Mutating a nanobody against an iron-sulfur cluster biosynthesis protein

The target was an iron-sulfur cluster biosynthesis family protein from Periweissella cryptocerci.

Target sequence: MQLKIDEGVQQEIARYTDENSRILFLYEDGVSPYSHVGEIAMMISMVIIIIDKDQPYLEWFDDTIDTTMGAWPVKGYSKAYLDQDMELYIKPFGDIALKSESSVIDDTVVIRDERVAKKVLSK

Starting nanobody, numbered sequentially along the chain: EVKLVESGGGLVQPGGSLRLSCAASGSIVSAAIMGWYRQTPGKQRDLVADINTNGSTYYGDSVKGRFTISRDNTKNTVYLQMNSLKPEDTAVYYCYGLWSGLGVYWGQGTQVTVSS

Predicted structure:
């Protein structure tokens, strides 16, 4: 399972990351420590999660996908909603989207910064 | 079933060096992420270092510059070179790995003791 990350998306992700950051690819169904409570998606909803390297993830994110930026942890069951060859790209108006060869999987993929150090400093 | 076996722990004087190894068996596919946590008595496990398939590495702040993580995919093995060891590095070091499609596996742990 391969995820190509277009250069524009890599640049957007880089705005939220440093050498101490870890990137997770979340299927947003309310199940993880970084999910927003009460979110219900009528469509597939994927979120790029940024955490500090020492924040816990292994209990929920027990699988990976191969990406242009290295392997990203995912929830293993979320692979049922994904394809073998995928791409994250920038739409004409700046939104990030996820597609396969056959369809758009998620028309609006958001970046969610869940770093504890960043949250403490920004408050 | 993946099985992780650590080696290379032991007793060393402050300022000394050790090299930990963690060999994975039971899978023909290399782990997507391999690394090390350490635990001192009465404390939570702390991330020491890990390494992604693209060669990206992460180090805990207390070991950055002193420890170097590397991997040999042909041997399905991860290494931790520990230089300039301090008494506060004394802990049980646990190897771990995350395999695509298989999940997370942990080693049994190896003791590292830094003492005069």
């Amino acid at each position: 399972m391969q995820l190509k990350i277009d250069e524009g998306v890599q640049q957007e992700i880089a705005r939220y990351t440093d050498e101490n950051s870890r990137i997770l690819f979340l299927y947003e169904d309310g199940v993880s420590p970084y999910s927003h409570v009460g979110e219900i998606a009528m469509m597939i909803s994927m979120v790029i999660i940024i955490i500090d390297k020492d924040q816990p993830y292994l209990e929920w994110f027990d699988d990976t996908i191969d990406t242009t930026m290295g392997a990203w942890p995912v929830k293993g069951y979320s692979k049922a909603y994904l394809d073998q060859d995928m791409e994250l790209y920038i739409k004409p108006f700046g939104d990030i989207a996820l597609k396969s060869e056959s369809s758009v999987i998620d028309d609006t993929v958001v970046i969610r910064d869940e770093r504890v150090a960043k949250k403490v400093l920004s408050k | 079933e993946v099985k992780l076996v650590e080696s290379g722990g032991g007793l060393v004087q402050p300022g000394g060096s050790l090299r930990l190894s963690c060999a994975a068996s039971g899978s023909i596919v290399s782990a997507a992420i391999m690394g090390w946590y350490r635990q001192t008595p009465g404390k939570q496990r702390d991330l020491v270092a890990d390494i992604n398939t693209n060669g990206s590495t992460y180090y805990g702040d207390s070991v950055k510059g002193r420890f170097t993580i590397s991997r040999d995919n042909t041997k399905n093995t991860v290494y931790l070179q520990m230089n300039s060891l301090k008494p506060e590095d004394t802990a049980v070091y646990y190897c771990y790995g995350l395999w695509s499609g298989l999940g997370v596996y942990w080693g049994q742990g190896t003791q590292v003791t830094v003492s005069s």

All structures and effects on binding here are a prediction model's best guesses, not measurements.

Round 1. The predicted outcome for N54F in CDR2, with the starting design as the reference, was a loss. The binder's N54 had hydrogen-bonded to the backbone of target M69 and rested against target G70. Phenylalanine kept only the G70 contact, and the binder's nearby N52 lost its bond to the backbone of target A71. Other contacts shifted too, but this target loop seemed to want polar partners.

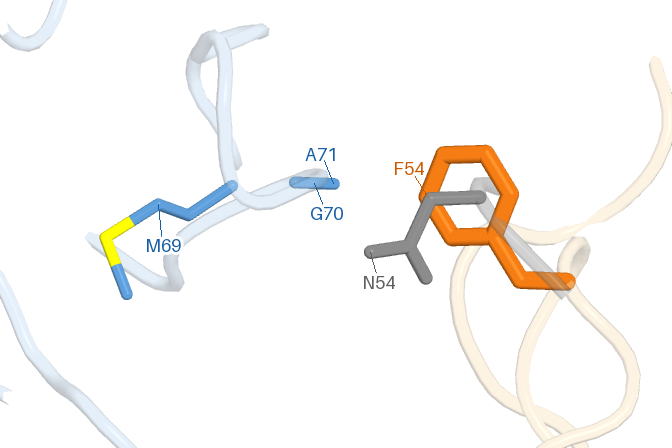
N54F beside target M69, G70 and A71, with the old side chain in gray, the new one in orange and target residues in blue. These views use one predicted model apiece and draw its polar contacts as dashes; the text follows the consensus of the predictions, so the two can differ.

Round 2. One would have expected D50P+V104R to bind far more weakly than the reference. In CDR2, D50 had formed a salt bridge with target R22, while V104 in CDR3 had leaned on target L58. The variant could not be placed reliably on the target. Removing the acid and putting a charge beside a leucine were both plausible causes, and the pair could not be separated.

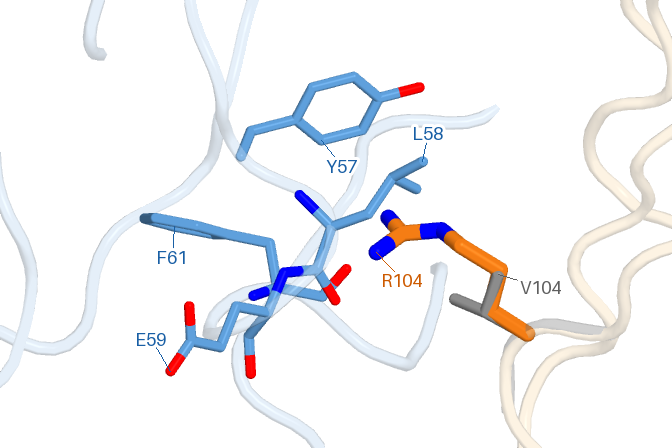
V104R near target Y57, L58, E59 and F61, with the variant laid onto the earlier design's pose.

Round 3. N52L+L98Q yielded a binder predicted to grip less firmly than the reference. In CDR2, N52 had touched target G70 and A71 and bonded to the A71 backbone; leucine only grazed A71. In CDR3, L98 had lain against target D62, T64 and P73; glutamine kept T64 and bonded to the backbone of target F61 and D63. Those new bonds apparently did not repay what the two positions gave up.

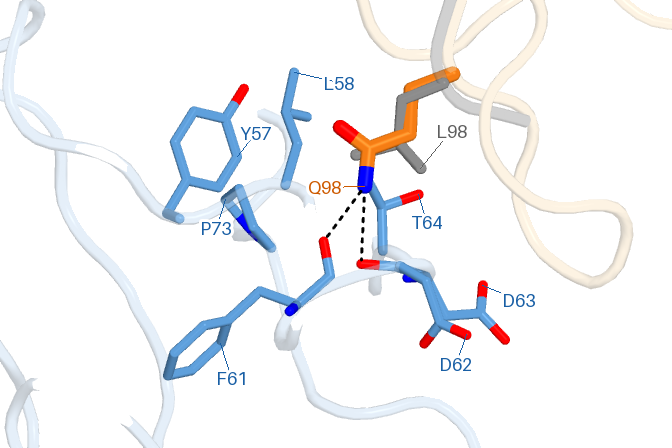
L98Q among target Y57, L58, F61, D62, D63, T64 and P73.

Round 4. Against the reference, G103N in CDR3 came out as a predicted loss. Glycine had only brushed target D62. Asparagine made fuller contact there, while the binder's framework L47 came away from target K53. The contacts did not clearly explain the result, though the loop may have needed glycine's flexibility.

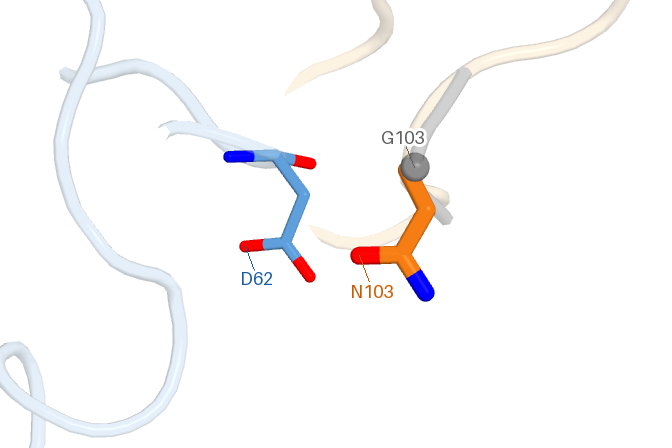
G103N next to target D62.

Round 5. The Y58D variant, in CDR2, was expected to bind much more weakly than the reference. The binder's tyrosine had covered target S21 and K53 and bonded to the S21 backbone. With aspartate, no convincing complex emerged. A short, charged side chain probably could not replace the ring's broad surface, even with basic target residues nearby.

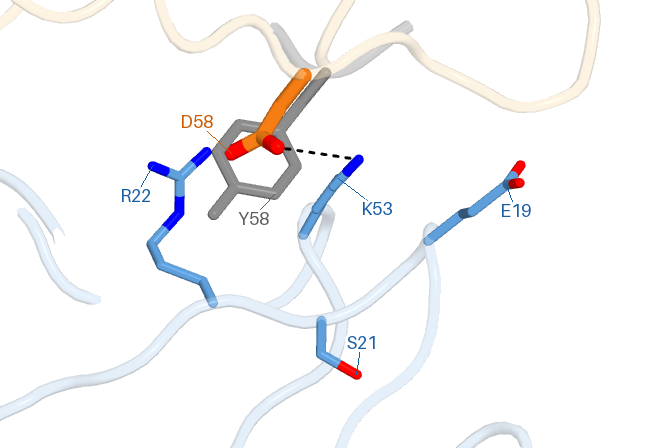
Y58D near target E19, S21, R22 and K53.

Round 6. T53V in CDR2 gave a binder modelled to hold on about as firmly as the reference. Threonine and the similarly shaped valine both just skimmed target A71, so the hydroxyl seemed to matter little. The binder's L47 left target K53 and its K64 lost a salt bridge to target E19, at no evident cost. The starting design remained the reference.

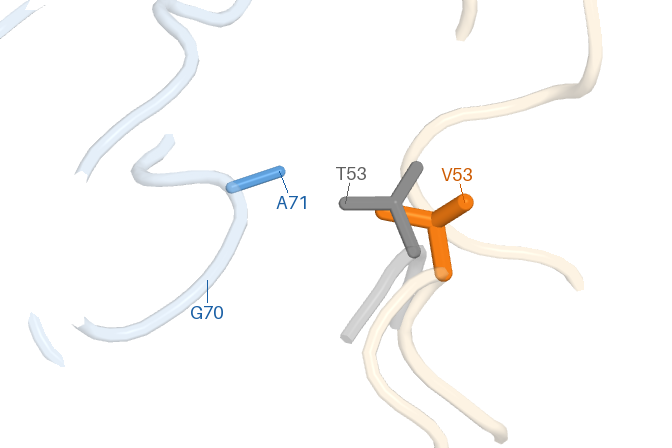
T53V beside target G70 and A71.

Round 7. The computed outcome for A32S in CDR1, relative to the reference, was a gain. Alanine had sat against target T64, and serine kept that contact while adding a hydrogen bond to the same residue. A hydroxyl presumably suited this threonine because it offered a polar partner with very little extra bulk. A32S was carried forward into a new reference.

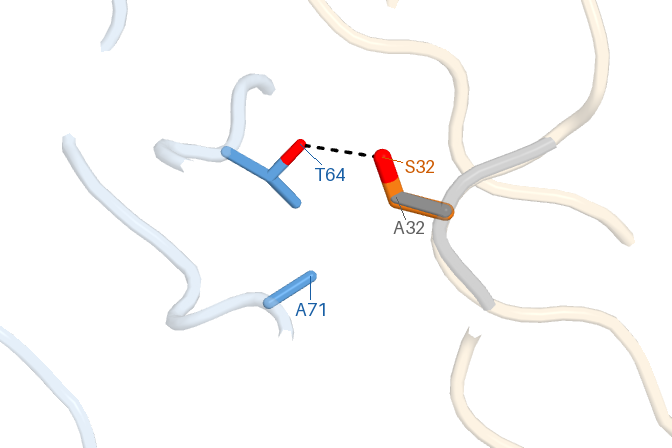
A32S beside target T64 and A71.

Round 8. One would have expected Y96L, at the base of CDR3, to bind more tightly than the reference. Tyrosine and leucine both met target L58, so the contacts alone did not explain the difference. A smaller, wholly nonpolar side chain may simply have fitted that leucine better. Y96L joined A32S in the reference.

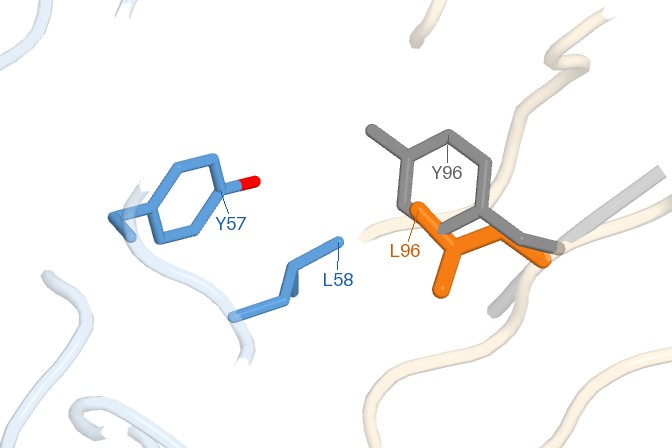
Y96L near target Y57 and L58.

Round 9. G101D in CDR3 yielded a predicted grip much like that of the reference. The binder's backbone hydrogen bond to target D63 survived. The new aspartate formed a salt bridge with target K79 but also brought its negative charge close to D63. Attraction and repulsion may have cancelled, and the mutation was not kept.

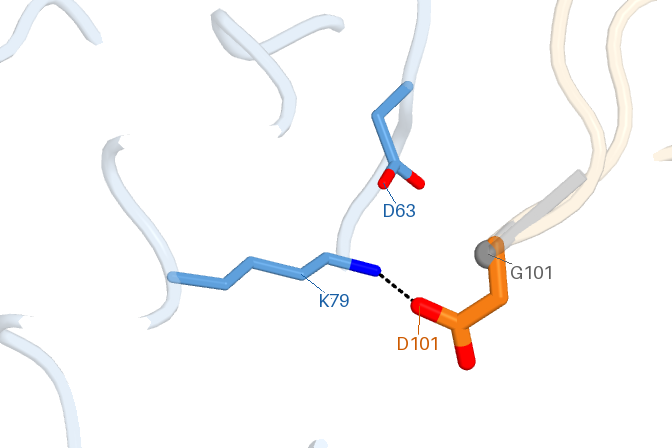
G101D with target D63 and K79.

Round 10. For S32V, the prediction against the reference was a heavy loss. The binder's serine had both touched and hydrogen-bonded to target T64; with valine, the model found no trustworthy arrangement. Losing the hydroxyl was unlikely to be the whole story, since alanine had been accommodated here. The branched side chain was probably too bulky.

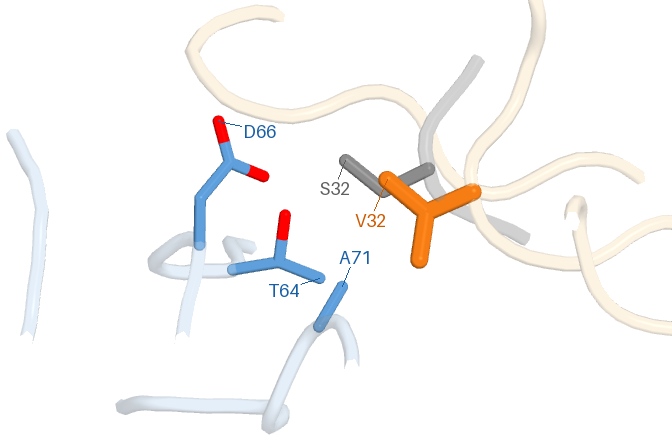
S32V near target T64, D66 and A71.

Round 11. D50W+V104L was expected to bind far more weakly than the reference. The binder's D50 had been paired with target R22, and its V104 by now rested on target D62. No dependable binding mode was found. As in round 2, both positions had changed, so the missing salt bridge was a suspect, but so was the added bulk at either site.

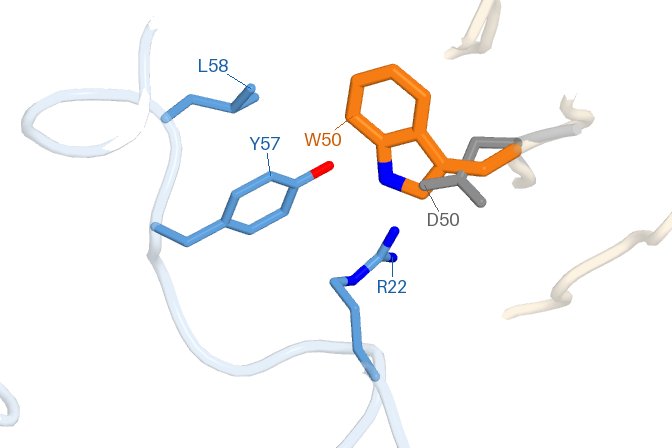
D50W near target R22, Y57 and L58, with the variant laid onto the earlier design's pose.

Round 12. N54F, now on the background of A32S+Y96L, gave a binder predicted to grip much less firmly than the reference. Asparagine had still been bonding to the backbone of target M69 and touching target G70. This time the phenylalanine variant had no credible placement at all. Both attempts suggested that a ring was a poor substitute for that hydrogen-bonding amide.

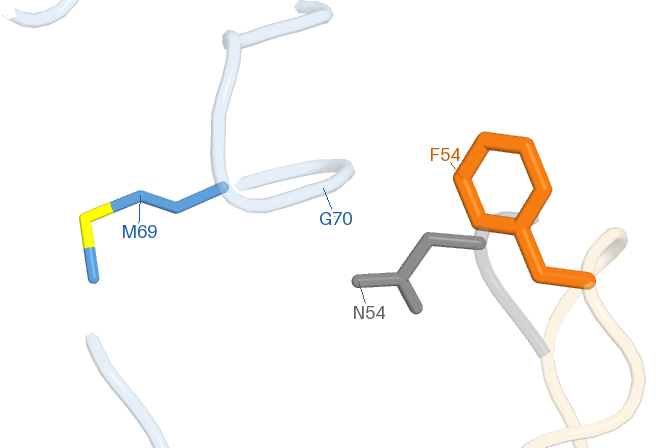
N54F beside target M69 and G70.

Round 13. The modelled outcome for L98F, compared with the reference, was a large loss. The binder's leucine had contacted target D62, D63 and T64. Phenylalanine kept these and reached target L58 and P73 as well, while the binder's V104 lost touch with D62. The ring may have crowded CDR3, although the contacts did not account for so large a drop.

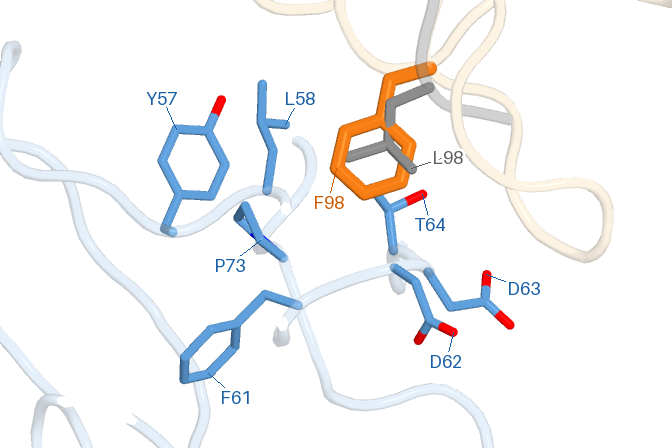
L98F among target Y57, L58, F61, D62, D63, T64 and P73.

Round 14. One would have expected D50E to bind about as tightly as the reference. Glutamate preserved the salt bridge with target R22 and reached target Y57, touching it and forming a hydrogen bond. Meanwhile, the binder's D61 came near the like-charged target D54. Either acid seemed able to serve R22, and D50 stayed.

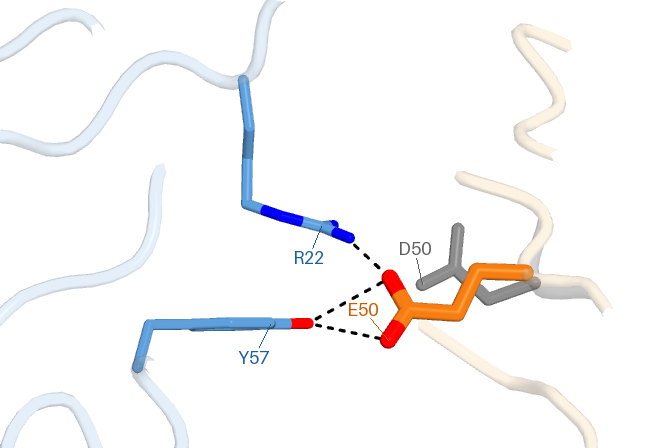
D50E with target R22 and Y57.

Round 15. Y58L+L98I yielded a binder computed to grip more firmly than the reference. At binder position 58, leucine gave up tyrosine's bond to the target S21 backbone but still covered target N20, S21, R22 and K53. At position 98, isoleucine kept target D63 and T64 and exchanged D62 for the target's L58. The binder's D61 again approached target D54. Medium-sized aliphatic side chains apparently suited these sites, though neither mutation could be credited alone. Both entered the reference.

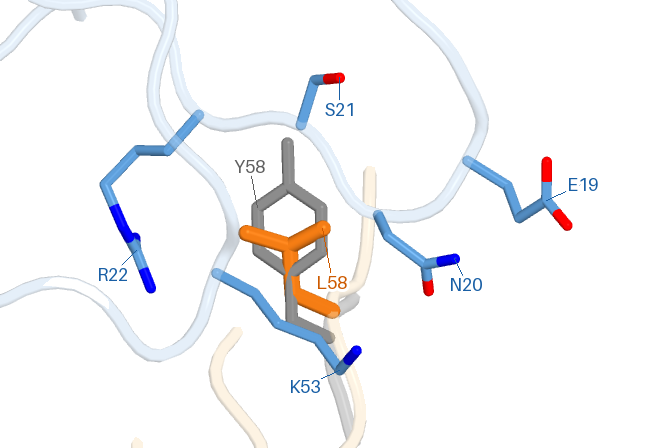
Y58L among target E19, N20, S21, R22 and K53.

Round 16. With the reference as the comparison, G103K was a large predicted loss. Glycine had lightly touched target D62, which might have seemed an inviting partner for lysine. Yet the lysine made no consistent contact with the target, and the binder adopted a different pose. Together with G103N, this suggested that the loop was best left without a side chain here.

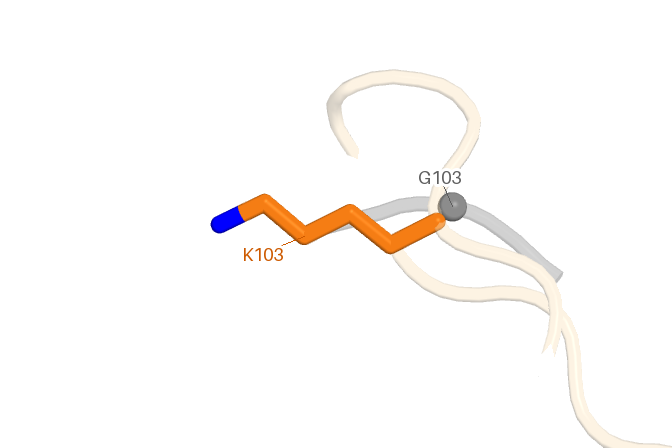
G103K, with the old binder laid onto the new pose and no target residue close enough to be drawn.

Round 17. The G101K variant was expected to bind far more weakly than the reference. The binder's glycine had bonded through its backbone to target D63, and with lysine the complex could not be modelled with confidence. Since aspartate had been tolerated, merely having a side chain was probably not the trouble. Lysine's length, or its positive charge near target K79, was the likelier cause.

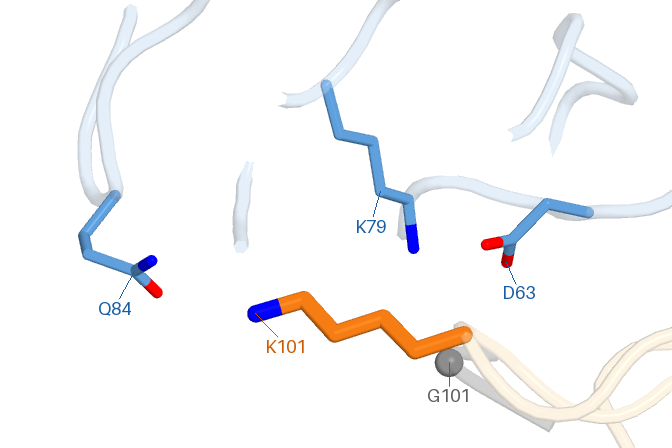
G101K near target D63, K79 and Q84, with the variant laid onto the earlier design's pose.

Round 18. N52V+T53Y gave a binder with a weaker predicted grip than the reference. Valine still touched target A71 but lost asparagine's bond to its backbone and the contact with target G70. Tyrosine reached further than threonine, lying against A71 and bonding to target D66. However, the binder's N54 lost target M69 and G70, and its I33 left target P73. The pair seemingly cost CDR2 more than the new bond returned.

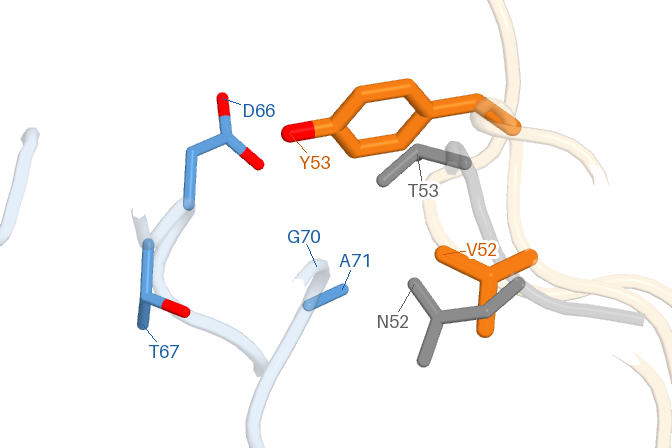
N52V+T53Y near target D66, T67, G70 and A71.

Round 19. The predicted outcome for Y59H in CDR2, set against the reference, was a wash. Tyrosine and histidine each made only glancing contact with target K53, so this side chain probably contributed little to the interface. The reference was unchanged.

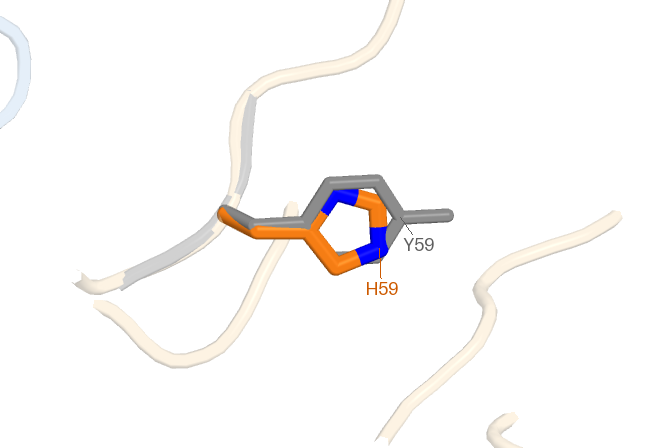
Y59H, with no target residue close enough to be drawn.

The best design overall was the one from round 15, carrying A32S+Y58L+Y96L+L98I. It was predicted to bind far better than the starting nanobody, and its interface was modelled with confidence.

Final sequence: EVKLVESGGGLVQPGGSLRLSCAASGSIVSASIMGWYRQTPGKQRDLVADINTNGSTLYGDSVKGRFTISRDNTKNTVYLQMNSLKPEDTAVYYCLGIWSGLGVYWGQGTQVTVSS

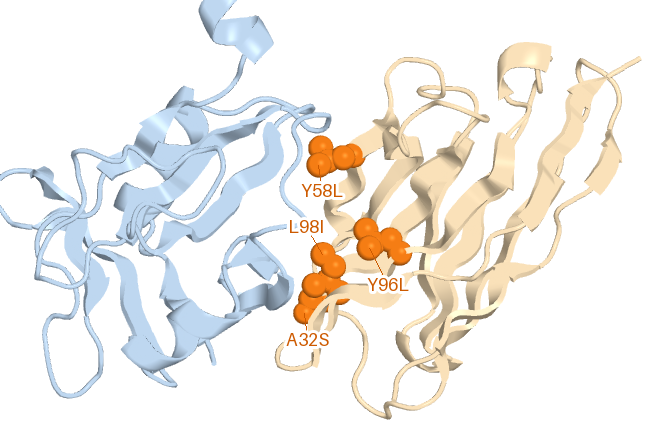
The whole final complex, with the target in pale blue, the binder in pale orange and the side chains that differ from the start as orange spheres.

So what did this target want? The predictions favored a nonpolar cluster around the target's L58, supplied by the binder's Y37, L96, I98, V104 and W106. Leucine was preferred to tyrosine at 96, and position 98 did best with a medium-sized aliphatic side chain. On the other side, the binder's L58 provided nonpolar cover for target N20, S21, R22 and K53. Beside it, the favored designs kept an acid at binder position 50, either aspartate or glutamate, to pair with target R22.

The predictions also favored small polar partners for the target's exposed backbone and for T64. The binder's N52 and N54 bonded to the backbone of target A71 and M69, its S32 and S100 engaged target T64, and its G101 backbone met target D63. Binder positions 53 and 59 tolerated modest substitutions.

What the predictions argued against was valine at binder position 32, phenylalanine at 54 or 98, aspartate at 58, lysine at 101, and either replacement tried for G103. Variants lacking N52 or the acid at 50 also fared worse, though always alongside a second mutation. Across these models, extra contacts were no guarantee of a gain, and the favored changes were compact ones that left the salt bridge to target R22 and the bonds from N52 and N54 intact.